User: The target is large ribosomal subunit protein eL31 from Thermoprotei.

Target sequence: MSEEGKITRSIHVIPLKRVYWGRRTNRADRAVRLIRKYVRRHFKEAEKIIIDPAVNEYVWSRSREKPPRRVIVEIRFDKEEKTAKVLLIRSSKAKIMSANSK

Starting nanobody, numbered sequentially: QVQLVESGGGSAQPGGSLRLSCAVSGSNISVIYMGWFRQAPGKQRELVARINIPIGDPNYADSVKGRFTISRDNGWNTVYLQSNSLKPEDSAVYYCNVLIYDEESRDLFHYWGQGTQVTVSS

Predicted structure:
């Protein structure tokens, strides 16, 4: 449920490392396909999936054979238009920070 | 400010059951994962169970599959670990762990609970 009306929003970590189990020549292509499959599997009401160009640019940023092993995305699902939009989340830190709860 | 409230735990006999819970609160956060890690004396902390909060998909360590069940509440801020068919090997301190996205700092953080002892008599 979104507090922003008809659009729901959630943050996802999508593992991509299994593209390394197959051929290396098209790993980045398969990584982008994995992101699309993730959205299709979990947002079954979505009739359209729009992957923001920044996501694609990130996956290809090193080379076609060396995609990142995971990607962090924001997925916005518009229930009225049945559209899932996938946006890149970029962390400013090299690794996920750890903190203790009080 | 993020806070975790852990409950459950204690002692059980082999074959018994325990139910752990963990609740997260905070302003301007999006919860991504919640789950438990455990650590027995002399061992490294290991994943027990984790649930992808927006999706509801659980993931389990091989050693607990079929015996433990992780679930989330409708509000997406509390998770439960139903631990059945307990074995002495399950004795450990169980730590709630959450992964959140902080909307203000735009960074990801792991938060850890203080831990709860689970003891299964041998």
């Amino acid at each position: 449920m979104s507090e922003e009306g008809k659009i729901t929003r959630s943050i996802h970590v999508i593992p991509l490392k299994r593209v390394y189990w197959g051929r290396r020549t098209n790993r980045a292509d398969r990584a982008v396909r994995l992101i699309r499959k993730y959205v299709r599997r979990h947002f079954k009401e979505a009739e359209k999936i729009i992957i923001d160009p920044a996501v694609n640019e990130y996956v290809w940023s090193r080379s076609r054979e060396k995609p990142p092993r995971r990607v962090i995305v924001e997925i916005r699902f518009d229930k009225e238009e049945k559209t899932a939009k996938v946006l890149l989340i970029r962390s400013s830190k090299a690794k996920i920070m750890s903190a203790n709860s009080k | 400010q993020v806070q975790l409230v852990e409950s459950g735990g204690g002692s059980a006999q082999p074959g018994g059951s325990l139910r752990l819970s963990c609740a997260v609160s905070g302003s301007n956060i999006s919860v991504i994962y919640m789950g438990w890690f455990r650590q027995a004396p002399g061992k490294q902390r290991e994943l027990v169970a984790r649930i992808n909060i927006p999706i509801g998909d659980p993931n389990y360590a091989d050693s607990v599959k079929g015996r433990f069940t992780i679930s989330r509440d409708n509000g997406w801020n509390t998770v439960y670990l139903q631990s059945n068919s307990l074995k002495p090997e399950d004795s450990a301190v169980y730590y709630c762990n959450v992964l959140i996205y902080d909307e203000e700092s735009r960074d990801l953080f792991h938060y850890w609970g203080q831990g709860t002892q689970v003891t299964v008599s041998s």

Reply: All structures and binding effects here are computed rather than measured.

User: Does the first trial, I55->M, Y101->F, R106->I and H110->F, improve affinity?

Reply: No, predicted affinity drops. Originally, CDR2's I55 packs against target H12 and H42. In CDR3, Y101 meets target I11 and I89, R106 grazes R90 and S91, and H110 touches I96 while bonding to the M97 and A99 backbone. The variant cannot be placed reliably, leaving the cause unclear.

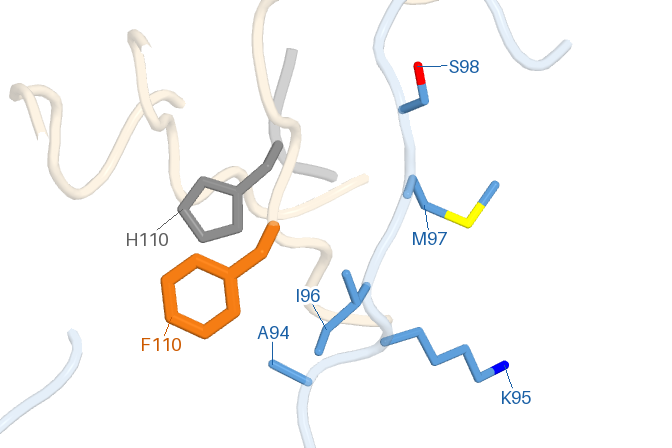
H110->F beside target K95, I96 and M97, with the old side chain gray, the new orange and the target blue. Dashes in these pictures mark polar contacts in a single prediction; the description keeps to bonds found in a majority of the models.

User: What do S30->A, D57->A and D107->P do to binding?

Reply: They weaken predicted binding sharply. S30 in CDR1 and D57 in CDR2 only brush the target, but D107 hydrogen-bonds to target S91 and S92. Proline cannot make those side-chain bonds and stiffens the loop, which may matter, though no dependable pose shows it.

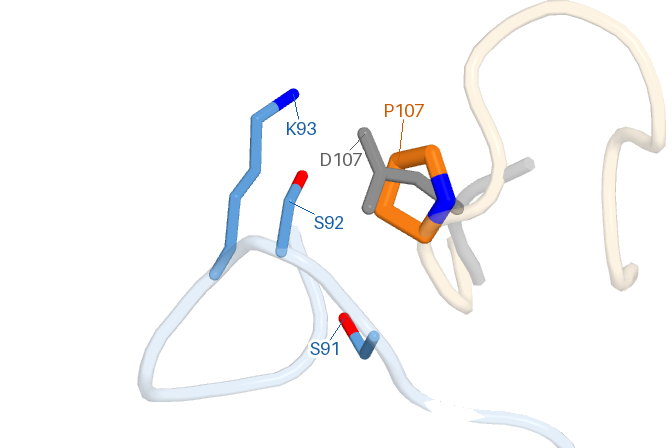
D107->P near target S91, S92 and K93.

User: Would S30->M and H110->L hurt binding?

Reply: No, likely no real effect. M30 lies against target R9, S10 and I11, where serine hardly reached. The pose shifts, and L110 bonds to the backbone of target K95 and M97 but lacks histidine's I96 contact. Gains and losses may cancel, and the start remains the running best.

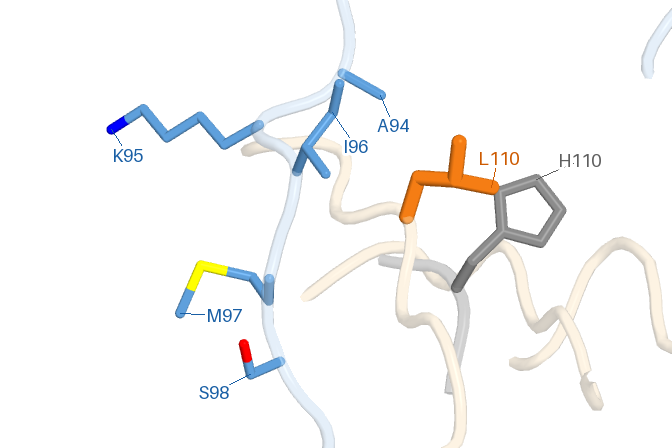
H110->L beside target K95, I96 and M97.

User: Where does a variant with P54->A, I55->T, L99->D and R106->F stand?

Reply: Far behind the running best, as predicted. P54 and I55 cover target H12, and CDR3's L99 rests on target I96. Shrinking the first two and putting charge against isoleucine could cost hydrophobic packing, but the new pose is too uncertain to tell.

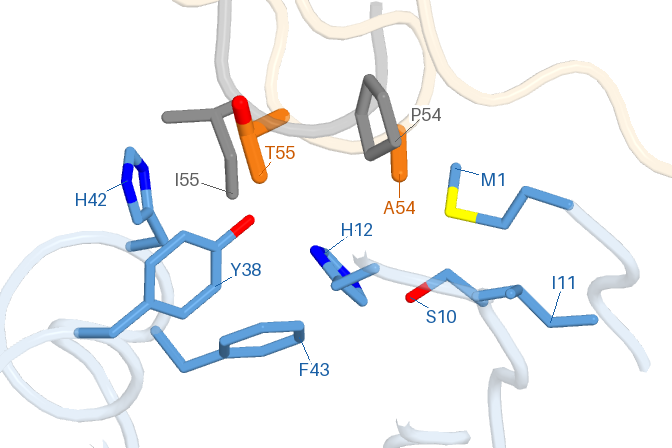
P54->A and I55->T near target S10, H12 and H42.

User: What's the verdict on P54->S and L108->W?

Reply: Unfavourable, with much weaker predicted binding. P54 sits on target S10 and H12, and CDR3's L108 on target I72 and I96. Serine may loosen CDR2, or tryptophan may be too bulky; no credible pose settles it.

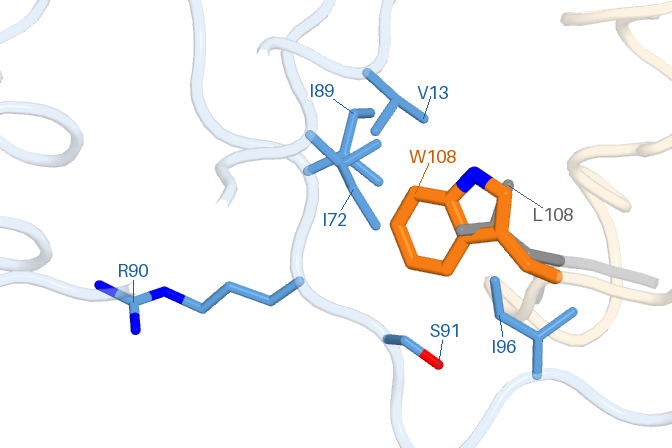
L108->W near target I72, I89 and I96.

User: Do Y33->F, P54->H and Y111->H improve recognition of the target?

Reply: No, predicted recognition worsens greatly. CDR1's Y33 skims target V13, and CDR3's Y111 packs against target A99. The new contacts are unresolved, but P54 replacements keep accompanying losses, suggesting its rigid ring matters.

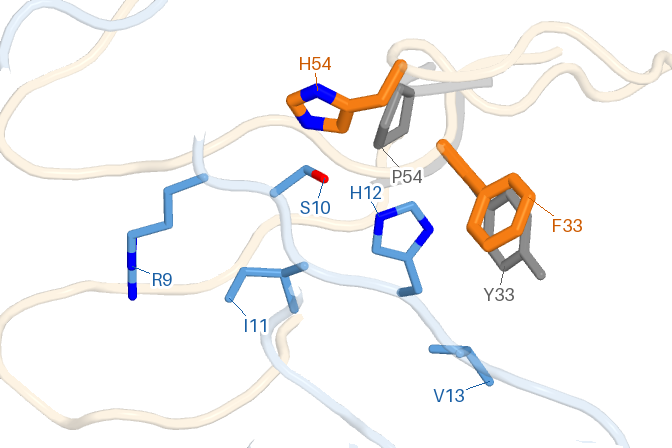
Y33->F and P54->H near target S10, H12 and V13.

User: Do L108->F and F109->M improve affinity?

Reply: No, predicted affinity falls steeply, and the pose is unreliable. Another aromatic replaces the leucine beside target I72 and I96, while CDR3 position 109 loses the ring resting on target M97. Either could be responsible.

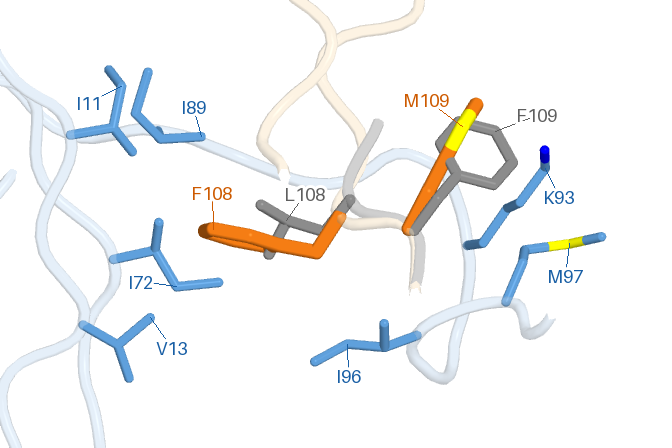
L108->F and F109->M near target I72, I96 and M97.

User: What do S30->M, Y101->F and E103->D do to binding?

Reply: They strengthen predicted binding, and all three enter the running best. M30 again covers target R9 to I11. F101 keeps the contacts with target I11 and I89, a greasy pair suited to a ring without a hydroxyl, and CDR3's shorter D103 retains the salt bridge to target R9. The pose shifts, giving R106 a salt bridge to target E74 but bringing it near positive R9. No single mutation can be credited.

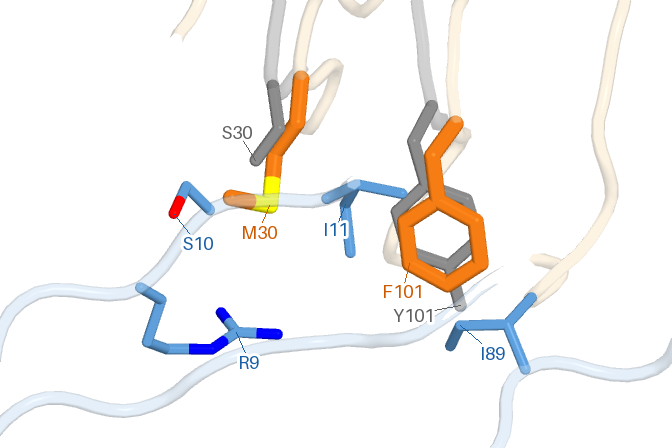
S30->M and Y101->F beside target R9, I11 and I89.

User: Would Y33->F, L99->V and R106->Q hurt?

Reply: Yes, they're predicted to hurt badly. F33 keeps tyrosine's contact with target V13, but V99 loses leucine's faint contacts and Q106 gives up the salt bridge to target E74. The pose also moves, and framework W112 loses its backbone bonds to target M97 and A99, which may contribute.

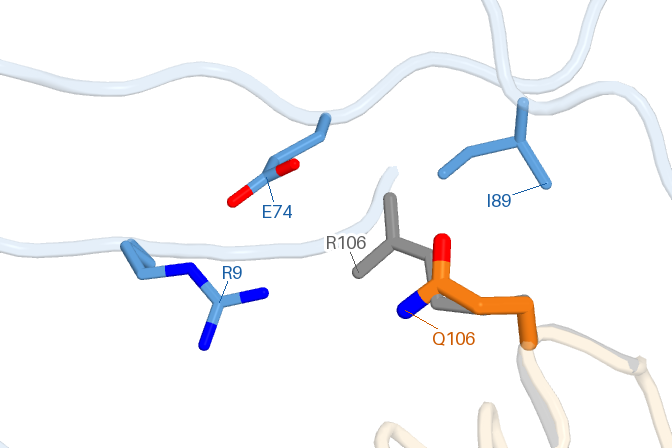
R106->Q near target R9, E74 and I89.

User: Where does a variant with Y33->N, D57->K, D107->E and H110->N stand?

Reply: Level with the running best in the predictions, so nothing carries forward. N33 loses target V13, and K57 makes no lasting contact. E107 preserves the salt bridge that D107 now makes with target K95. N110 drops target I96 but keeps the backbone bonds, which need no particular side chain.

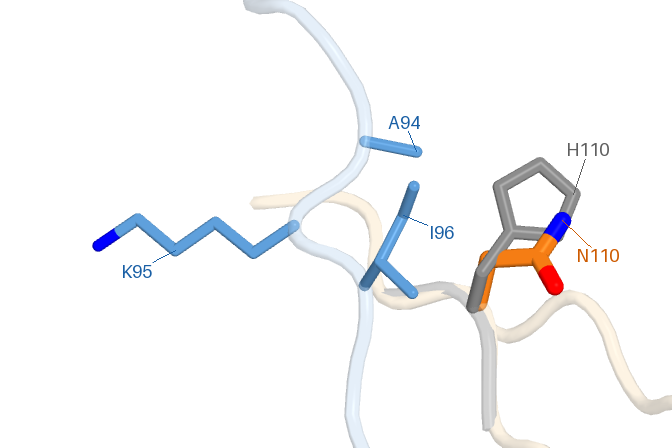
H110->N beside target A94, K95 and I96.

User: What's the verdict on L99->Y and H110->L?

Reply: Favourable: predicted binding improves, and both join the running best. The longer Y99 packs against target A94, which leucine only grazed. L110 keeps the backbone bonds to target K95 and M97 but loses I96. Tyrosine's reach is a plausible explanation, though it is not tested alone.

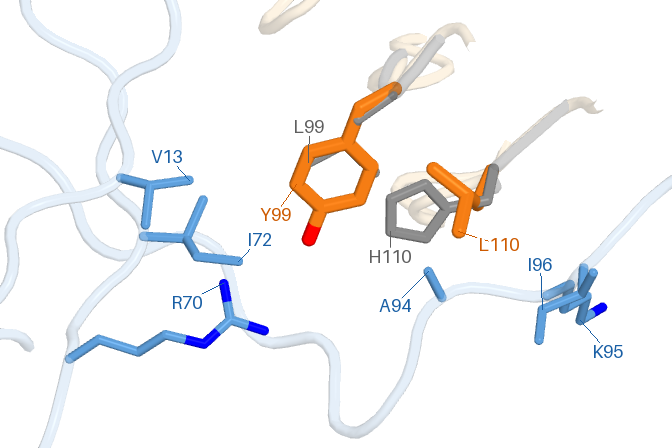
L99->Y and H110->L near target A94, K95 and I96.

User: Do G56->N, D107->E, F109->Y and Y111->W improve recognition?

Reply: Yes, predicted recognition improves, and the running best takes all four. W111 spreads across target M97, S98 and A99, where tyrosine covered only M97, and that broader packing may help. Y109 still lies on target K95 and M97, E107 touches K95 without the salt bridge, and CDR2's N56 makes no stable contact. Framework W76 gains target S10, while I55 loses H12 and Y38.

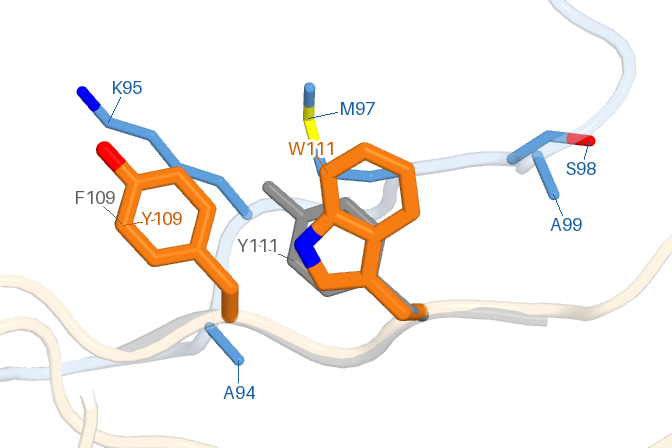
F109->Y and Y111->W beside target K95, M97, S98 and A99.

User: Do M30->K and Y109->F improve affinity?

Reply: No, predicted affinity drops sharply, with no trustworthy pose. Lysine puts positive charge where methionine packed against target R9, so repulsion is plausible. Phenylalanine served at 109 in earlier designs, making it the weaker suspect.

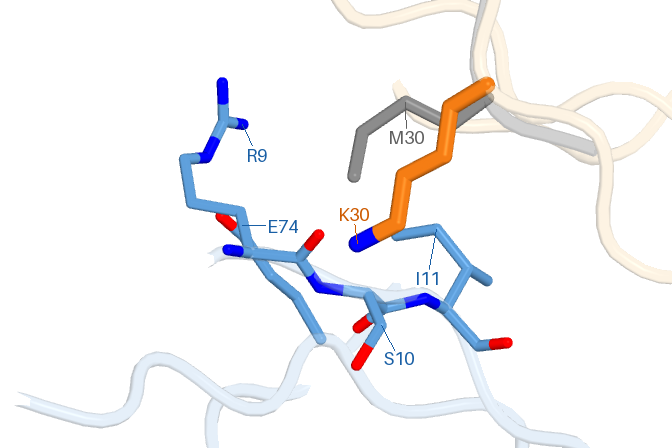
M30->K near target R9, S10 and I11.

User: What do M30->F and L110->Y do to binding?

Reply: Nothing notable; predicted binding holds steady, and the running best stays. F30 keeps target R9 and I11 but misses S10. Y110 retains the backbone bonds and reaches target A94 as Y99 loses it, apparently an even exchange.

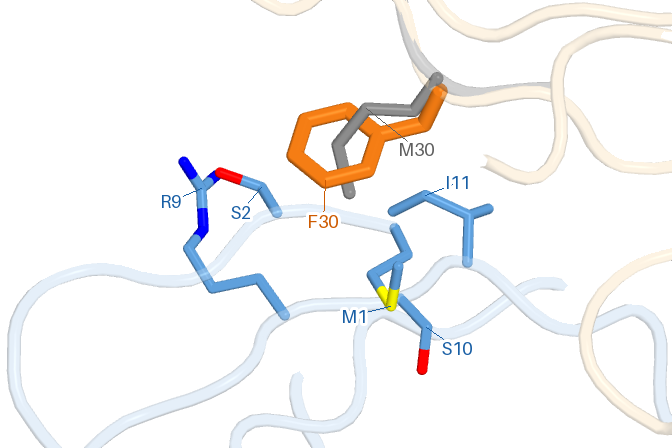
M30->F beside target R9, S10 and I11.

User: Would I55->N and R106->V hurt?

Reply: Yes, they're predicted to hurt considerably. N55 still touches target H42 and adds hydrogen bonds to it and Y38, while V106 ends the like-charge approach to target R9. Both look helpful, so these contacts don't explain the result. Packing lost elsewhere, by Y33, W76 and E107, may outweigh them.

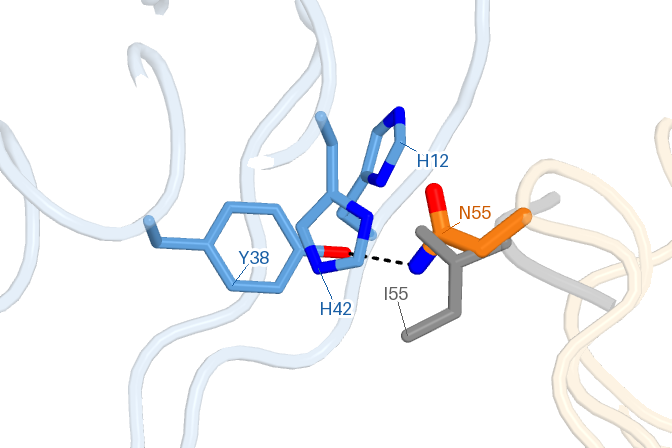
I55->N beside target H12, Y38 and H42.

User: Where does a variant with F101->Y, L108->Q and W111->F stand?

Reply: Far behind the running best in predicted binding. The pose shifts, and Y101 loses the hold F101 had on target I11 and I89. Q108 keeps target A94 and the K95 backbone bond but loses S91, and the smaller F111 misses target S98. Reduced packing is a likely cause, though tyrosine did reach both isoleucines in the starting design.

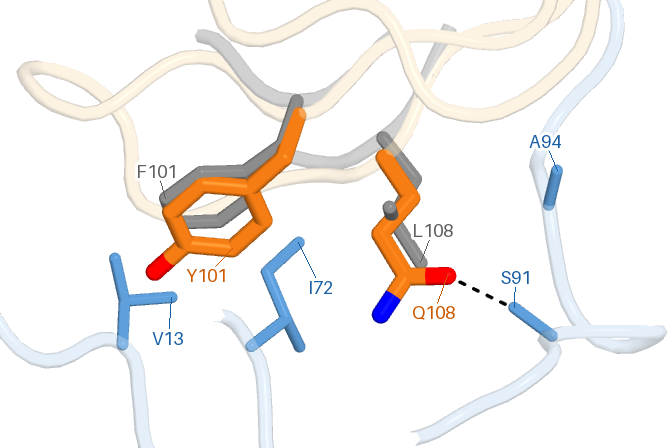
F101->Y and L108->Q near target V13, I72, S91 and A94.

User: Which design is best overall, and what does this target want?

Reply: The best carries S30->M, G56->N, L99->Y, Y101->F, E103->D, D107->E, F109->Y, H110->L and Y111->W. It is predicted to bind far better than the start, with a confidently modelled interface.

Its sequence: QVQLVESGGGSAQPGGSLRLSCAVSGSNIMVIYMGWFRQAPGKQRELVARINIPINDPNYADSVKGRFTISRDNGWNTVYLQSNSLKPEDSAVYYCNVYIFDDESRELYLWWGQGTQVTVSS

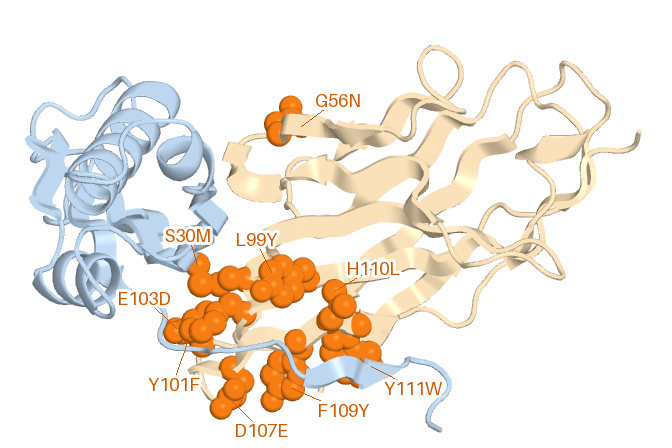
The final complex, with the target pale blue, the binder pale orange and side chains that differ from the start as orange spheres.

The predictions favour a binder that pairs like a strand with the target, through backbone bonds from 108, 110 and 112 to target K95, M97 and A99. Around these they favour leucine at 108, aromatics at 109 and 111, and tyrosine at 99 against target A94. Position 110 is tolerant, accepting leucine, asparagine or tyrosine.

Around target R9 to I11, they favour methionine or phenylalanine at 30, I32 and F101 against I11, and an acid at 103 for R9. P54 and I55 cover target H12 and H42.

Replacing P54, I55, R106 or L108 always accompanies weaker predicted binding, although the contacts don't fully explain R106's value. Lysine at 30, aspartate at 99 and proline at 107 also look best avoided. Every trial combines mutations, so these preferences remain inferences.